Mutating a minibinder against a DUF2237 protein

The target was a DUF2237 domain-containing protein from Halobacteriales: MTDEPDRNVYGTELRPCSAEPETGFLRDGHCRHLRRDPGRHEVCAVLTEEFLQFSKSQGNDLMTPQPELDFPGLEPGDRWCLCLPRWIEAREAGHAPRIVLEATHERVLDEIDPDTLREYEFDPRDESD

The starting design was a 63-residue minibinder with three helices: NEEEEKIYLEVRNRFFYFIELARKSEDDDDEIIKLWEDLQKIVKKVKLRKEYIQQLFQYVNII

Predicted starting complex, target first:
């Protein structure tokens, strides 16, 4: 019953965001767009200590595990499908983490300009060194 | 207080039920979408302190 494949902000096949921790609304590693997902967990972000502390200060504690919801608790360096509004909130405050664009759903473009997204692009080469 | 906590726990159980149903569904069934809309109306009607309301919606953020 799925009508269209999930695509990233480049218009190509949506890539996995993270398998460890296993992220996504469906815990299938992908930042999918699902109408039944009110949080719009569509932004694949590389988390930082700065963002995690900021988000906690705004009532979005991502560090404490919540096993009942299959939520492992997150640490700096983890990749995670963040709620679109929470990423926007962080950007407006100057604390937004970088984004893995090939793993970020194209529907975020409903709210965020492509040039803005490119400013936050995560370069995997920085992590591997 | 004890009555407010009881109301919070009942609403929380409804949030958890919504989350479980939404994750197990294979598509965006209109009934699931309506369930979420009804939950939001319930939260507006109940008189819960801000911290409880924030926690309820936080459960949606971390899924």
């Amino acid at each position: 019953m799925t009508d269209e494949p999930d695509r990233n902000v480049y218009g190509t096949e949506l890539r996995p965001c993270s398998a460890e921790p296993e992220t996504g609304f469906l815990r299938d590693g992908h930042c999918r767009h699902l109408r039944r997902d009110p949080g719009r967990h569509e932004v694949c972000a590389v988390l930082t200590e700065e963002f995690l502390q900021f988000s906690k200060s705004q009532g979005n504690d991502l560090m404490t595990p919540q096993p009942e919801l299959d939520f492992p608790g997150l640490e700096p360096g983890d990749r995670w499908c963040l709620c679109l509004p929470r990423w926007i909130e962080a950007r407006e405050a100057g604390h937004a983490p970088r984004i893995v664009l090939e793993a970020t759903h194209e529907r975020v473009l409903d709210e965020i300009d492509p040039d803005t997204l490119r400013e936050y692009e995560f370069d995997p080469r920085d992590e591997s060194d | 207080n004890e009555e407010e906590e009881k109301i919070y726990l009942e609403v929380r159980n409804r949030f958890f039920y919504f989350i479980e149903l939404a994750r197990k569904s294979e598509d965006d069934d209109d009934e699931i979408i309506k369930l979420w809309e009804d939950l939001q109306k319930i939260v507006k009607k109940v008189k819960l302190r801000k911290e409880y309301i924030q926690q309820l919606f936080q459960y949606v953020n971390i899924i």

The site consisted mostly of target loops, offering nonpolar surface at Phe25, Pro38 and Leu69 and positive charge at Arg27, Arg35 and Arg36. The binder's first helix lay across the nonpolar residues, while the following loop and second helix met the target's Arg35, Arg36 and Pro38. The binder's last six residues reached the target's Arg27, His41, Asn60 and Cys83, among others.

All structures and binding effects described here were computed, and none was tested by experiment. Each round mutated the parent sequence, meaning the best design up to that point, and was judged against it.

Round 1. I19L+D28G left predicted binding essentially unchanged, so the parent sequence was kept. Binder Ile19 had rested against target Leu69, which leucine only grazed. Gly28 gave up the aspartate's hydrogen bonds to the target backbone at Arg35 and Arg36, along with its salt bridge to Arg36. The binder's Asp29 paired with that arginine instead, suggesting that one acidic residue could cover for its neighbor.

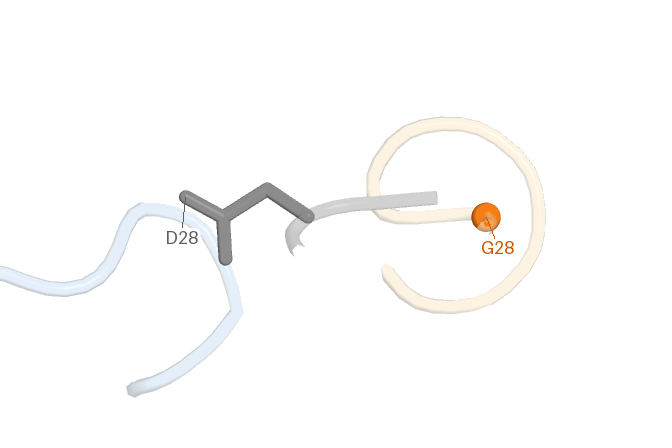
D28G, with the old binder laid onto the new pose and no target residue near enough to draw; close-ups show old side chains in gray, new ones in orange and target residues in blue. Dashes in these pictures mark polar contacts in a single prediction; only those that persist from model to model count as bonds in the text.

Round 2. Q58G+I63Q was predicted to be tolerated, without a gain, and was not adopted. Binder position 58 lost its hydrogen bonds to target Asn60 and Asp61, and position 63 let go of target Phe25, Arg27 and Leu69. Backbone bonds to target His41 also disappeared, while binder Ile62 gained contact with target Asn60. The contacts did not explain why so many losses cost so little.

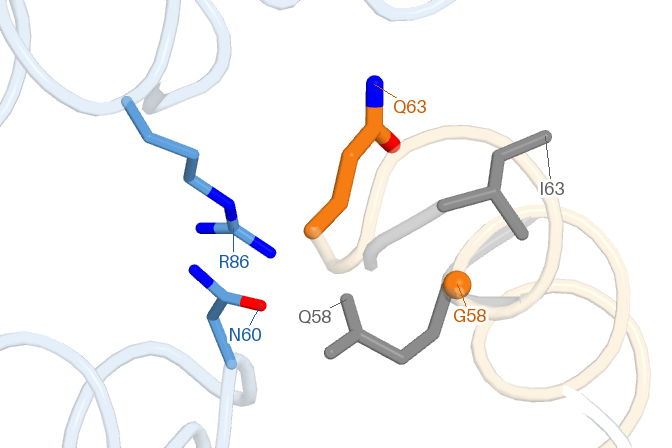
Q58G+I63Q with target Asn60 and Arg86, the old binder laid onto the new pose.

Round 3. I33E+Y59D was predicted to diminish binding and was discarded. Binder Ile33 had lain against target Arg35 and Arg36, and glutamate exchanged that packing for a salt bridge to Arg35. Binder Asp59 still touched target Leu69, but placed a charge where an aromatic ring had met the leucine. Either loss of nonpolar surface could have outweighed the new salt bridge.

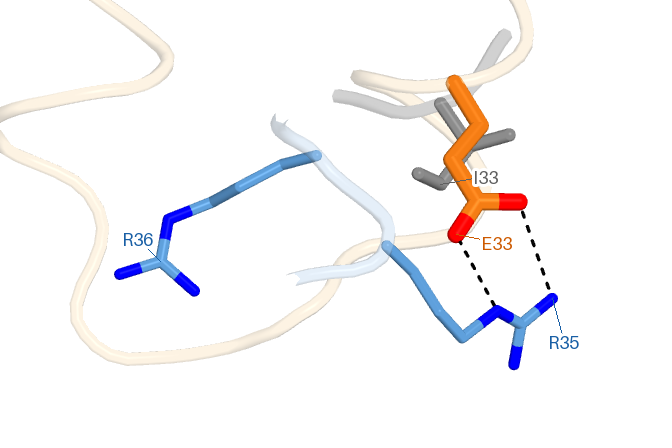
I33E beside target Arg35 and Arg36.

Round 4. With Q55H, predicted binding was about the same, and the parent sequence stood. Neither glutamine nor histidine at this third-helix position made a lasting contact with the target, which probably explained the indifference.

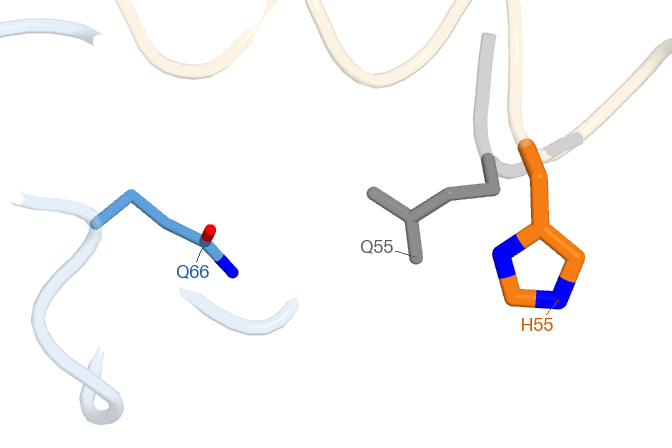
Q55H shown with target Gln66.

Round 5. I32E+V60L reduced predicted binding and was dropped. Binder Glu32 only brushed target Arg36, where isoleucine had packed, and binder Ile33 lost contact with the same arginine. Binder Leu60 kept the backbone hydrogen bond to target His41 but lacked valine's contact with target Pro38. Poorer packing was a plausible cause at both positions: arginine has a hydrocarbon stem as well as a charge, and leucine is shaped differently from valine.

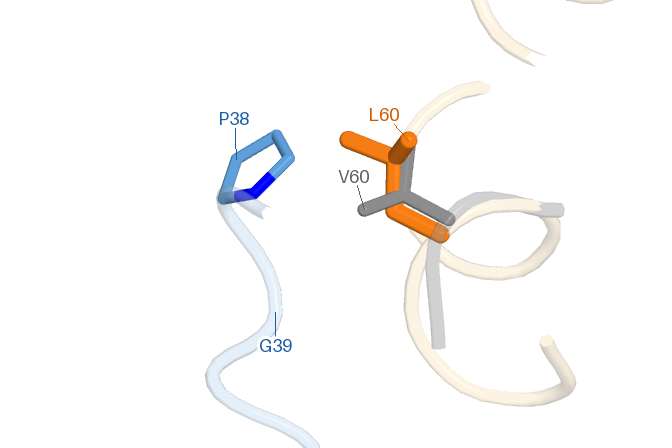
V60L beside target Pro38 and Gly39.

Round 6. Q58Y+I63Q was predicted to boost binding greatly and became the parent sequence. Binder Tyr58 lay against target Asn60 and Asp61, keeping the hydrogen bond to the latter's backbone but losing the one to Asn60. Binder Gln63 retained contact with target Phe25 and the backbone bond to target Arg27, while releasing target Leu69. Binder Arg23 also gained a salt bridge to target Asp70. This variant differed from that of round 2 only at position 58, so tyrosine outperformed glycine there, perhaps because a side chain engaging the target loop steadied the binder's tail.

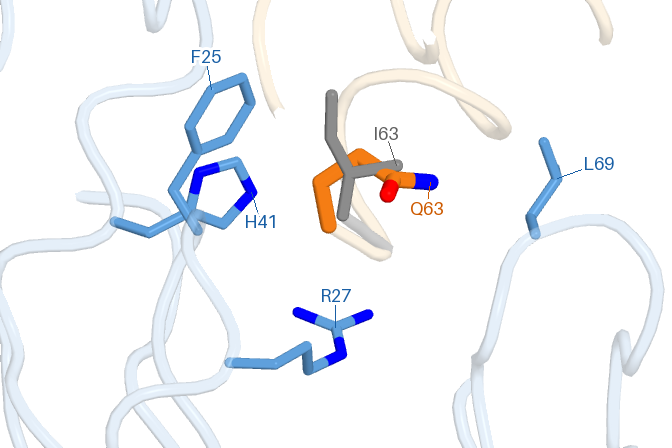
I63Q among target Phe25, Arg27, His41 and Leu69.

Round 7. The Q63M variant was predicted to bind more weakly, so Gln63 stayed. Methionine preserved the contacts with target Phe25 and Arg27 and added target Pro38. However, binder Arg23 lost both its packing against target Arg27 and its salt bridge to target Asp70. The cost may therefore have been indirect, with extra nonpolar contact failing to repay a disturbance nearby.

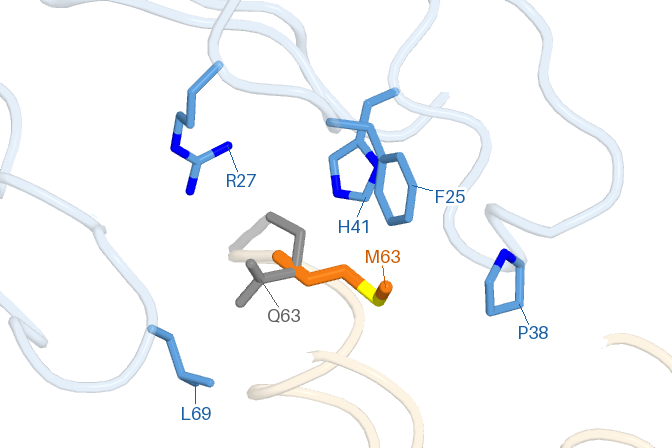
Q63M among target Phe25, Arg27, Pro38, His41 and Leu69.

Round 8. S25E made no appreciable difference to predicted binding and was not retained. Binder Ser25 had made a backbone hydrogen bond to target Arg36, whereas glutamate leaned on target Leu26. The binder's Asp27 and Asp28 also lost contacts, but its Asp29 formed a salt bridge with target Arg36. As in round 1, this acidic stretch appeared to have alternative ways of holding the arginine.

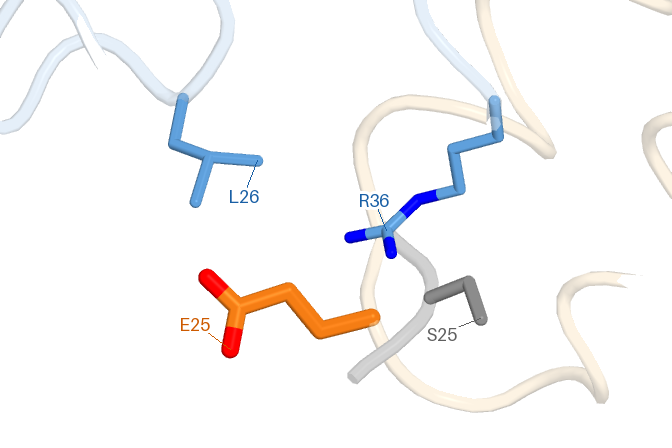
S25E with target Leu26 and Arg36.

Round 9. F18R+A22Y was predicted to be severely damaging and was rejected. In the parent sequence, Phe18 covered target Pro38, and Ala22 sat against target Phe25 and Arg36. The variant could not be placed reliably on the target, so its contacts were unknown. Tyrosine may have been too large for the alanine's space, or arginine may have been unwelcome near an already positive target loop.

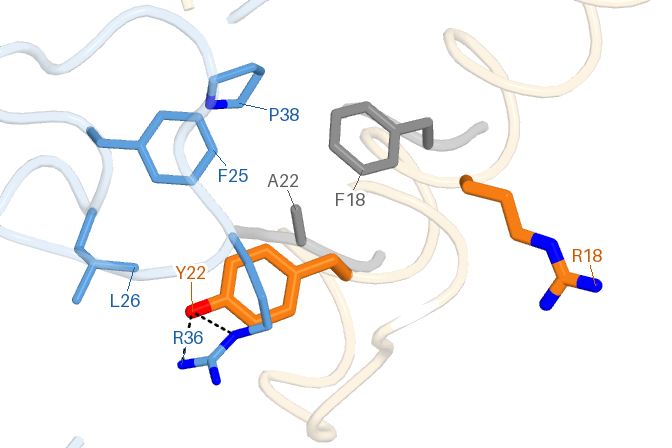
F18R+A22Y with target Phe25, Leu26, Arg36 and Pro38.

Round 10. Predicted binding was reduced by R23E+E26D, and neither mutation was kept. Binder Arg23 had hydrogen-bonded to the target backbone at Phe25 and Leu69 and paired with target Asp70. Glutamate, which cannot donate such bonds and would repel an aspartate, made only glancing contacts. Binder position 26 scarcely reached target Arg36 in either form, making the loss of Arg23 the likelier cause, though it was not tested alone.

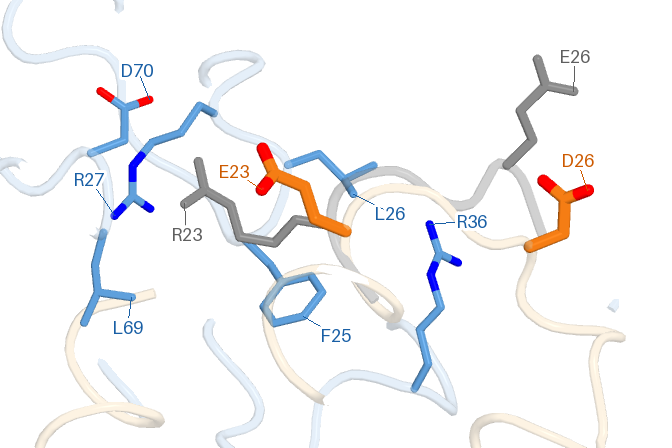
R23E+E26D with target Phe25, Leu26, Arg27, Arg36, Leu69 and Asp70.

Round 11. Y58Q+Q63W was predicted to diminish binding sharply, leaving the parent sequence in place. Binder Gln58 hydrogen-bonded to target Asn60 but lost the tyrosine's contacts with target Asp61. Binder Trp63 left the target's Phe25 and Arg27 for its His41, Leu69 and Asp70. The bulky ring may not have fitted where glutamine had, although the mutation at position 58 could also have contributed.

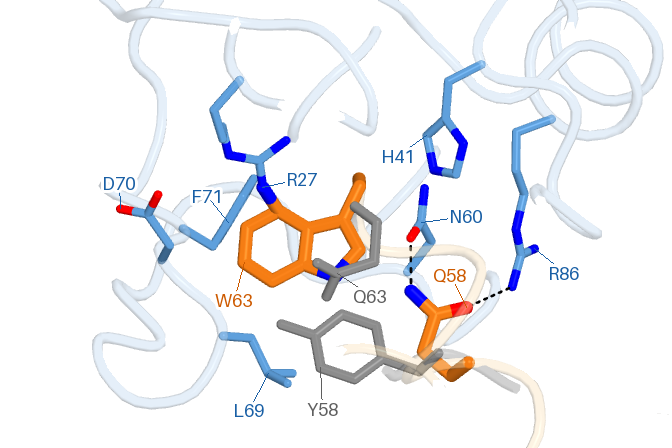
Y58Q+Q63W with target Arg27, His41, Asn60, Leu69, Asp70, Phe71 and Arg86.

Round 12. A22E+D27W greatly reduced predicted binding and was set aside. Both binder positions kept their backbone hydrogen bonds to target Arg36, but Glu22 lacked the alanine's packing against it. Nearby, binder Phe18 came off target Pro38, and binder Arg23 stopped packing against target Phe25. A longer side chain at position 22 may have unseated the first helix, though the tryptophan's effect could not be separated.

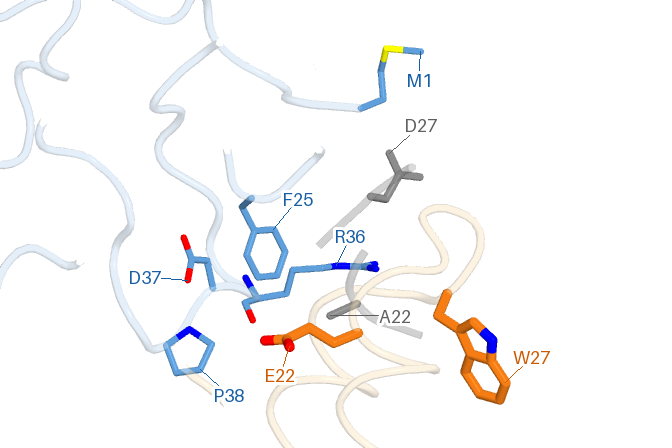
A22E+D27W with target Met1, Phe25, Arg36, Asp37 and Pro38.

Round 13. N61D improved predicted binding and was carried into the parent sequence. The binder's new Asp61 kept the asparagine's backbone hydrogen bond to target His41 and its contact with target Cys83, and added a salt bridge to target Arg86. Binder Ser25 also settled against target Arg36. Aspartate has nearly the shape of asparagine, so the gain probably came from adding a complementary charge without disturbing the fit.

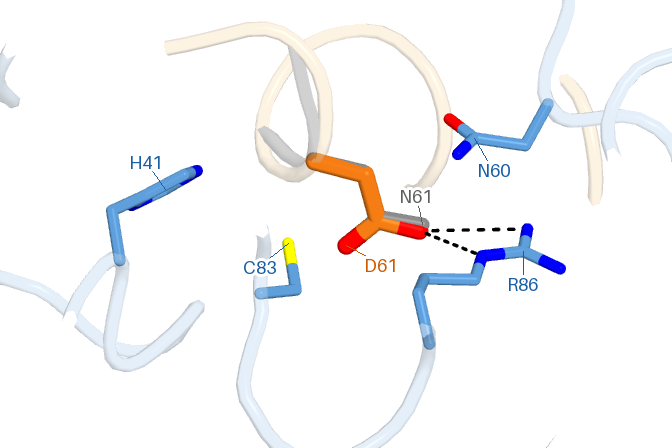
N61D among target His41, Asn60, Cys83 and Arg86.

Round 14. D28Q+W36F was predicted to be tolerated but offered no advantage, and the parent sequence remained. Binder Gln28 lost the aspartate's hold on target Arg35 and Arg36, while binder Asp29 packed against both and formed a salt bridge with Arg35. Binder Phe36 covered target Pro38 as tryptophan had, suggesting that a smaller aromatic ring was enough.

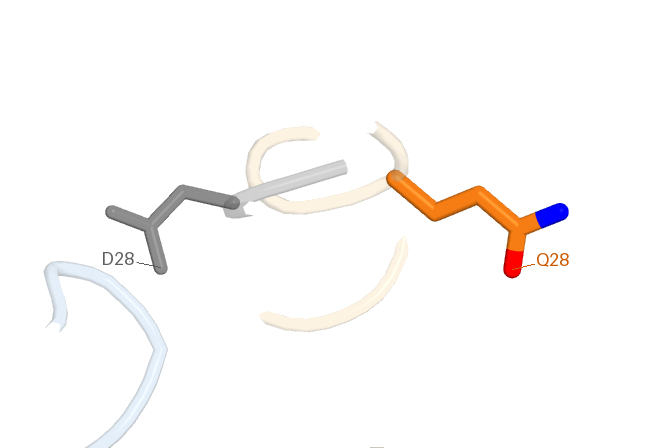
D28Q, with the old binder laid onto the new pose and no target residue close enough to show.

Round 15. With F18G+D30S, the design was predicted to bind much more weakly and was not kept. Glycine removed the binder's Phe18 ring from target Pro38, and binder Ile19 and Arg23 both lost contacts with target Leu69. Binder Asp30 had only skimmed target Arg35, and serine made no lasting contact. The glycine was thus the stronger suspect, particularly as it also tends to destabilize helices, but the pair was not separated.

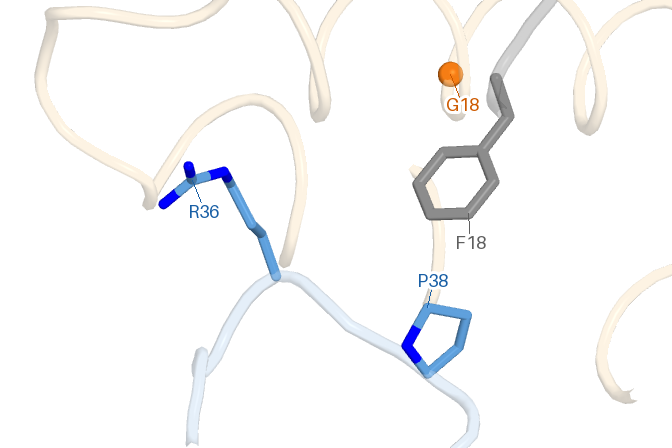
F18G beside target Arg36 and Pro38.

Round 16. D28P+Y58S was predicted to be advantageous, and the variant became the parent sequence. Binder Ser58 replaced the tyrosine's contacts at target Asn60 and Asp61 with hydrogen bonds to Asn60 and the backbone of target Gly59. Binder Pro28 gave up the aspartate's bonds and hardly touched target Arg36, but binder Asp29 now formed salt bridges with both Arg35 and Arg36. Proline may have stiffened the loop in a useful shape, or serine may have suited its polar surroundings. Neither could be credited alone, but a ring at position 58 was evidently not essential.

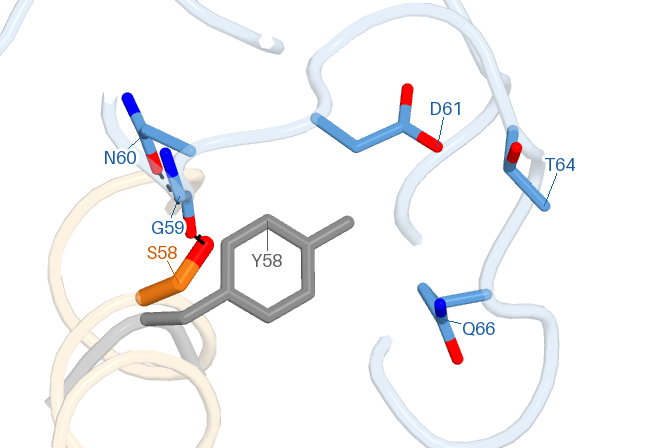
Y58S with target Gly59, Asn60, Asp61, Thr64 and Gln66.

Round 17. Predicted binding was strongly reduced by I19M+A22D, which was discarded. Binder Ile19 had touched target Leu69, and binder Ala22 had touched target Phe25, but the variant had no dependable placement for comparison. Forcing a charge against the phenylalanine was a plausible cause. As in rounds 9 and 12, enlarging Ala22 accompanied a large loss, though always alongside another mutation.

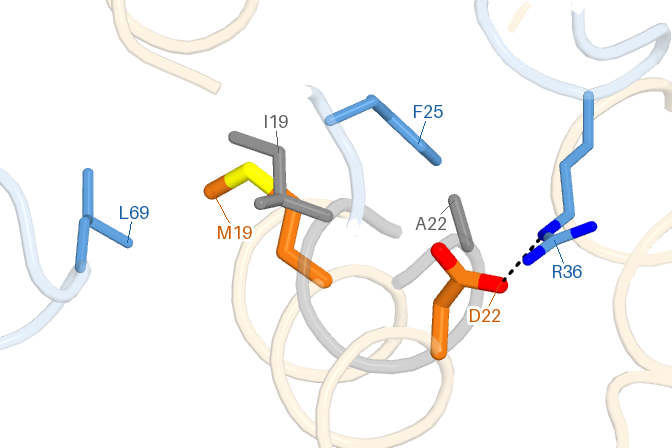
I19M+A22D with target Phe25, Arg36 and Leu69.

Round 18. I33A+W36V was predicted to be highly damaging, and the parent sequence was retained. Binder Ile33 had supported target Arg35, and binder Trp36 had lain against target Pro38. The variant's position on the target was too uncertain to assign contacts. Shrinking both side chains probably removed needed nonpolar surface and may also have loosened the binder's own fold.

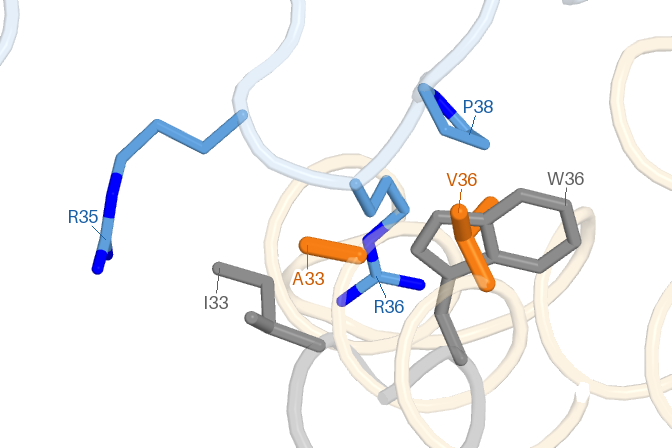
I33A+W36V with target Arg35, Arg36 and Pro38, the variant laid onto the earlier design's pose.

The best design came from round 16 and carried D28P+Q58S+N61D+I63Q relative to the start. It was predicted to bind far more tightly than the starting design, and its interface was modeled with confidence.

Its sequence was: NEEEEKIYLEVRNRFFYFIELARKSEDPDDEIIKLWEDLQKIVKKVKLRKEYIQQLFSYVDIQ

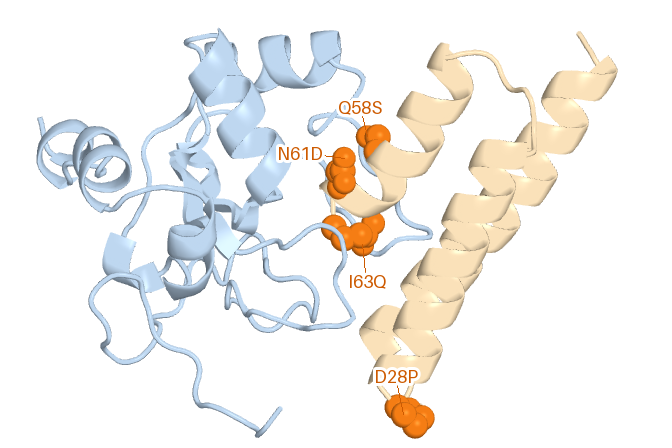
The whole final complex, with the target in pale blue, the binder in pale orange and side chains that differ from the start as orange spheres.

Overall, the predictions favored a binder that covered the target's Phe25, Pro38 and Leu69 with nonpolar side chains. The binder's Phe18, Val60 and an aromatic residue at position 36 met the proline, its Phe16, Ile19 and Tyr59 met the leucine, and its small Ala22 fitted against the phenylalanine. Binder Ile32 and Ile33 added packing against target Arg36 and Arg35.

Around this center, the predictions favored well-placed charges and hydrogen bonds. Binder Arg23 engaged the target's backbone and Asp70, and binder Asp61 paired with target Arg86. Target Arg35 and Arg36 were served by an acidic residue at binder position 28 or 29. Serine or tyrosine at binder position 58 suited the target loop around Asn60, and glutamine was preferred to methionine at position 63.

The changes to avoid, mostly inferred from paired mutations, were enlarging the binder's Ala22, removing the Phe18 ring, reversing the Arg23 charge, shrinking Ile33 and Trp36 together, lengthening Val60 and placing tryptophan at position 63. Acidic residues at binder packing positions 32, 33 and 59 also accompanied weaker predicted binding. Despite the target's many arginines, added negative charge was favored only where it preserved the existing fit.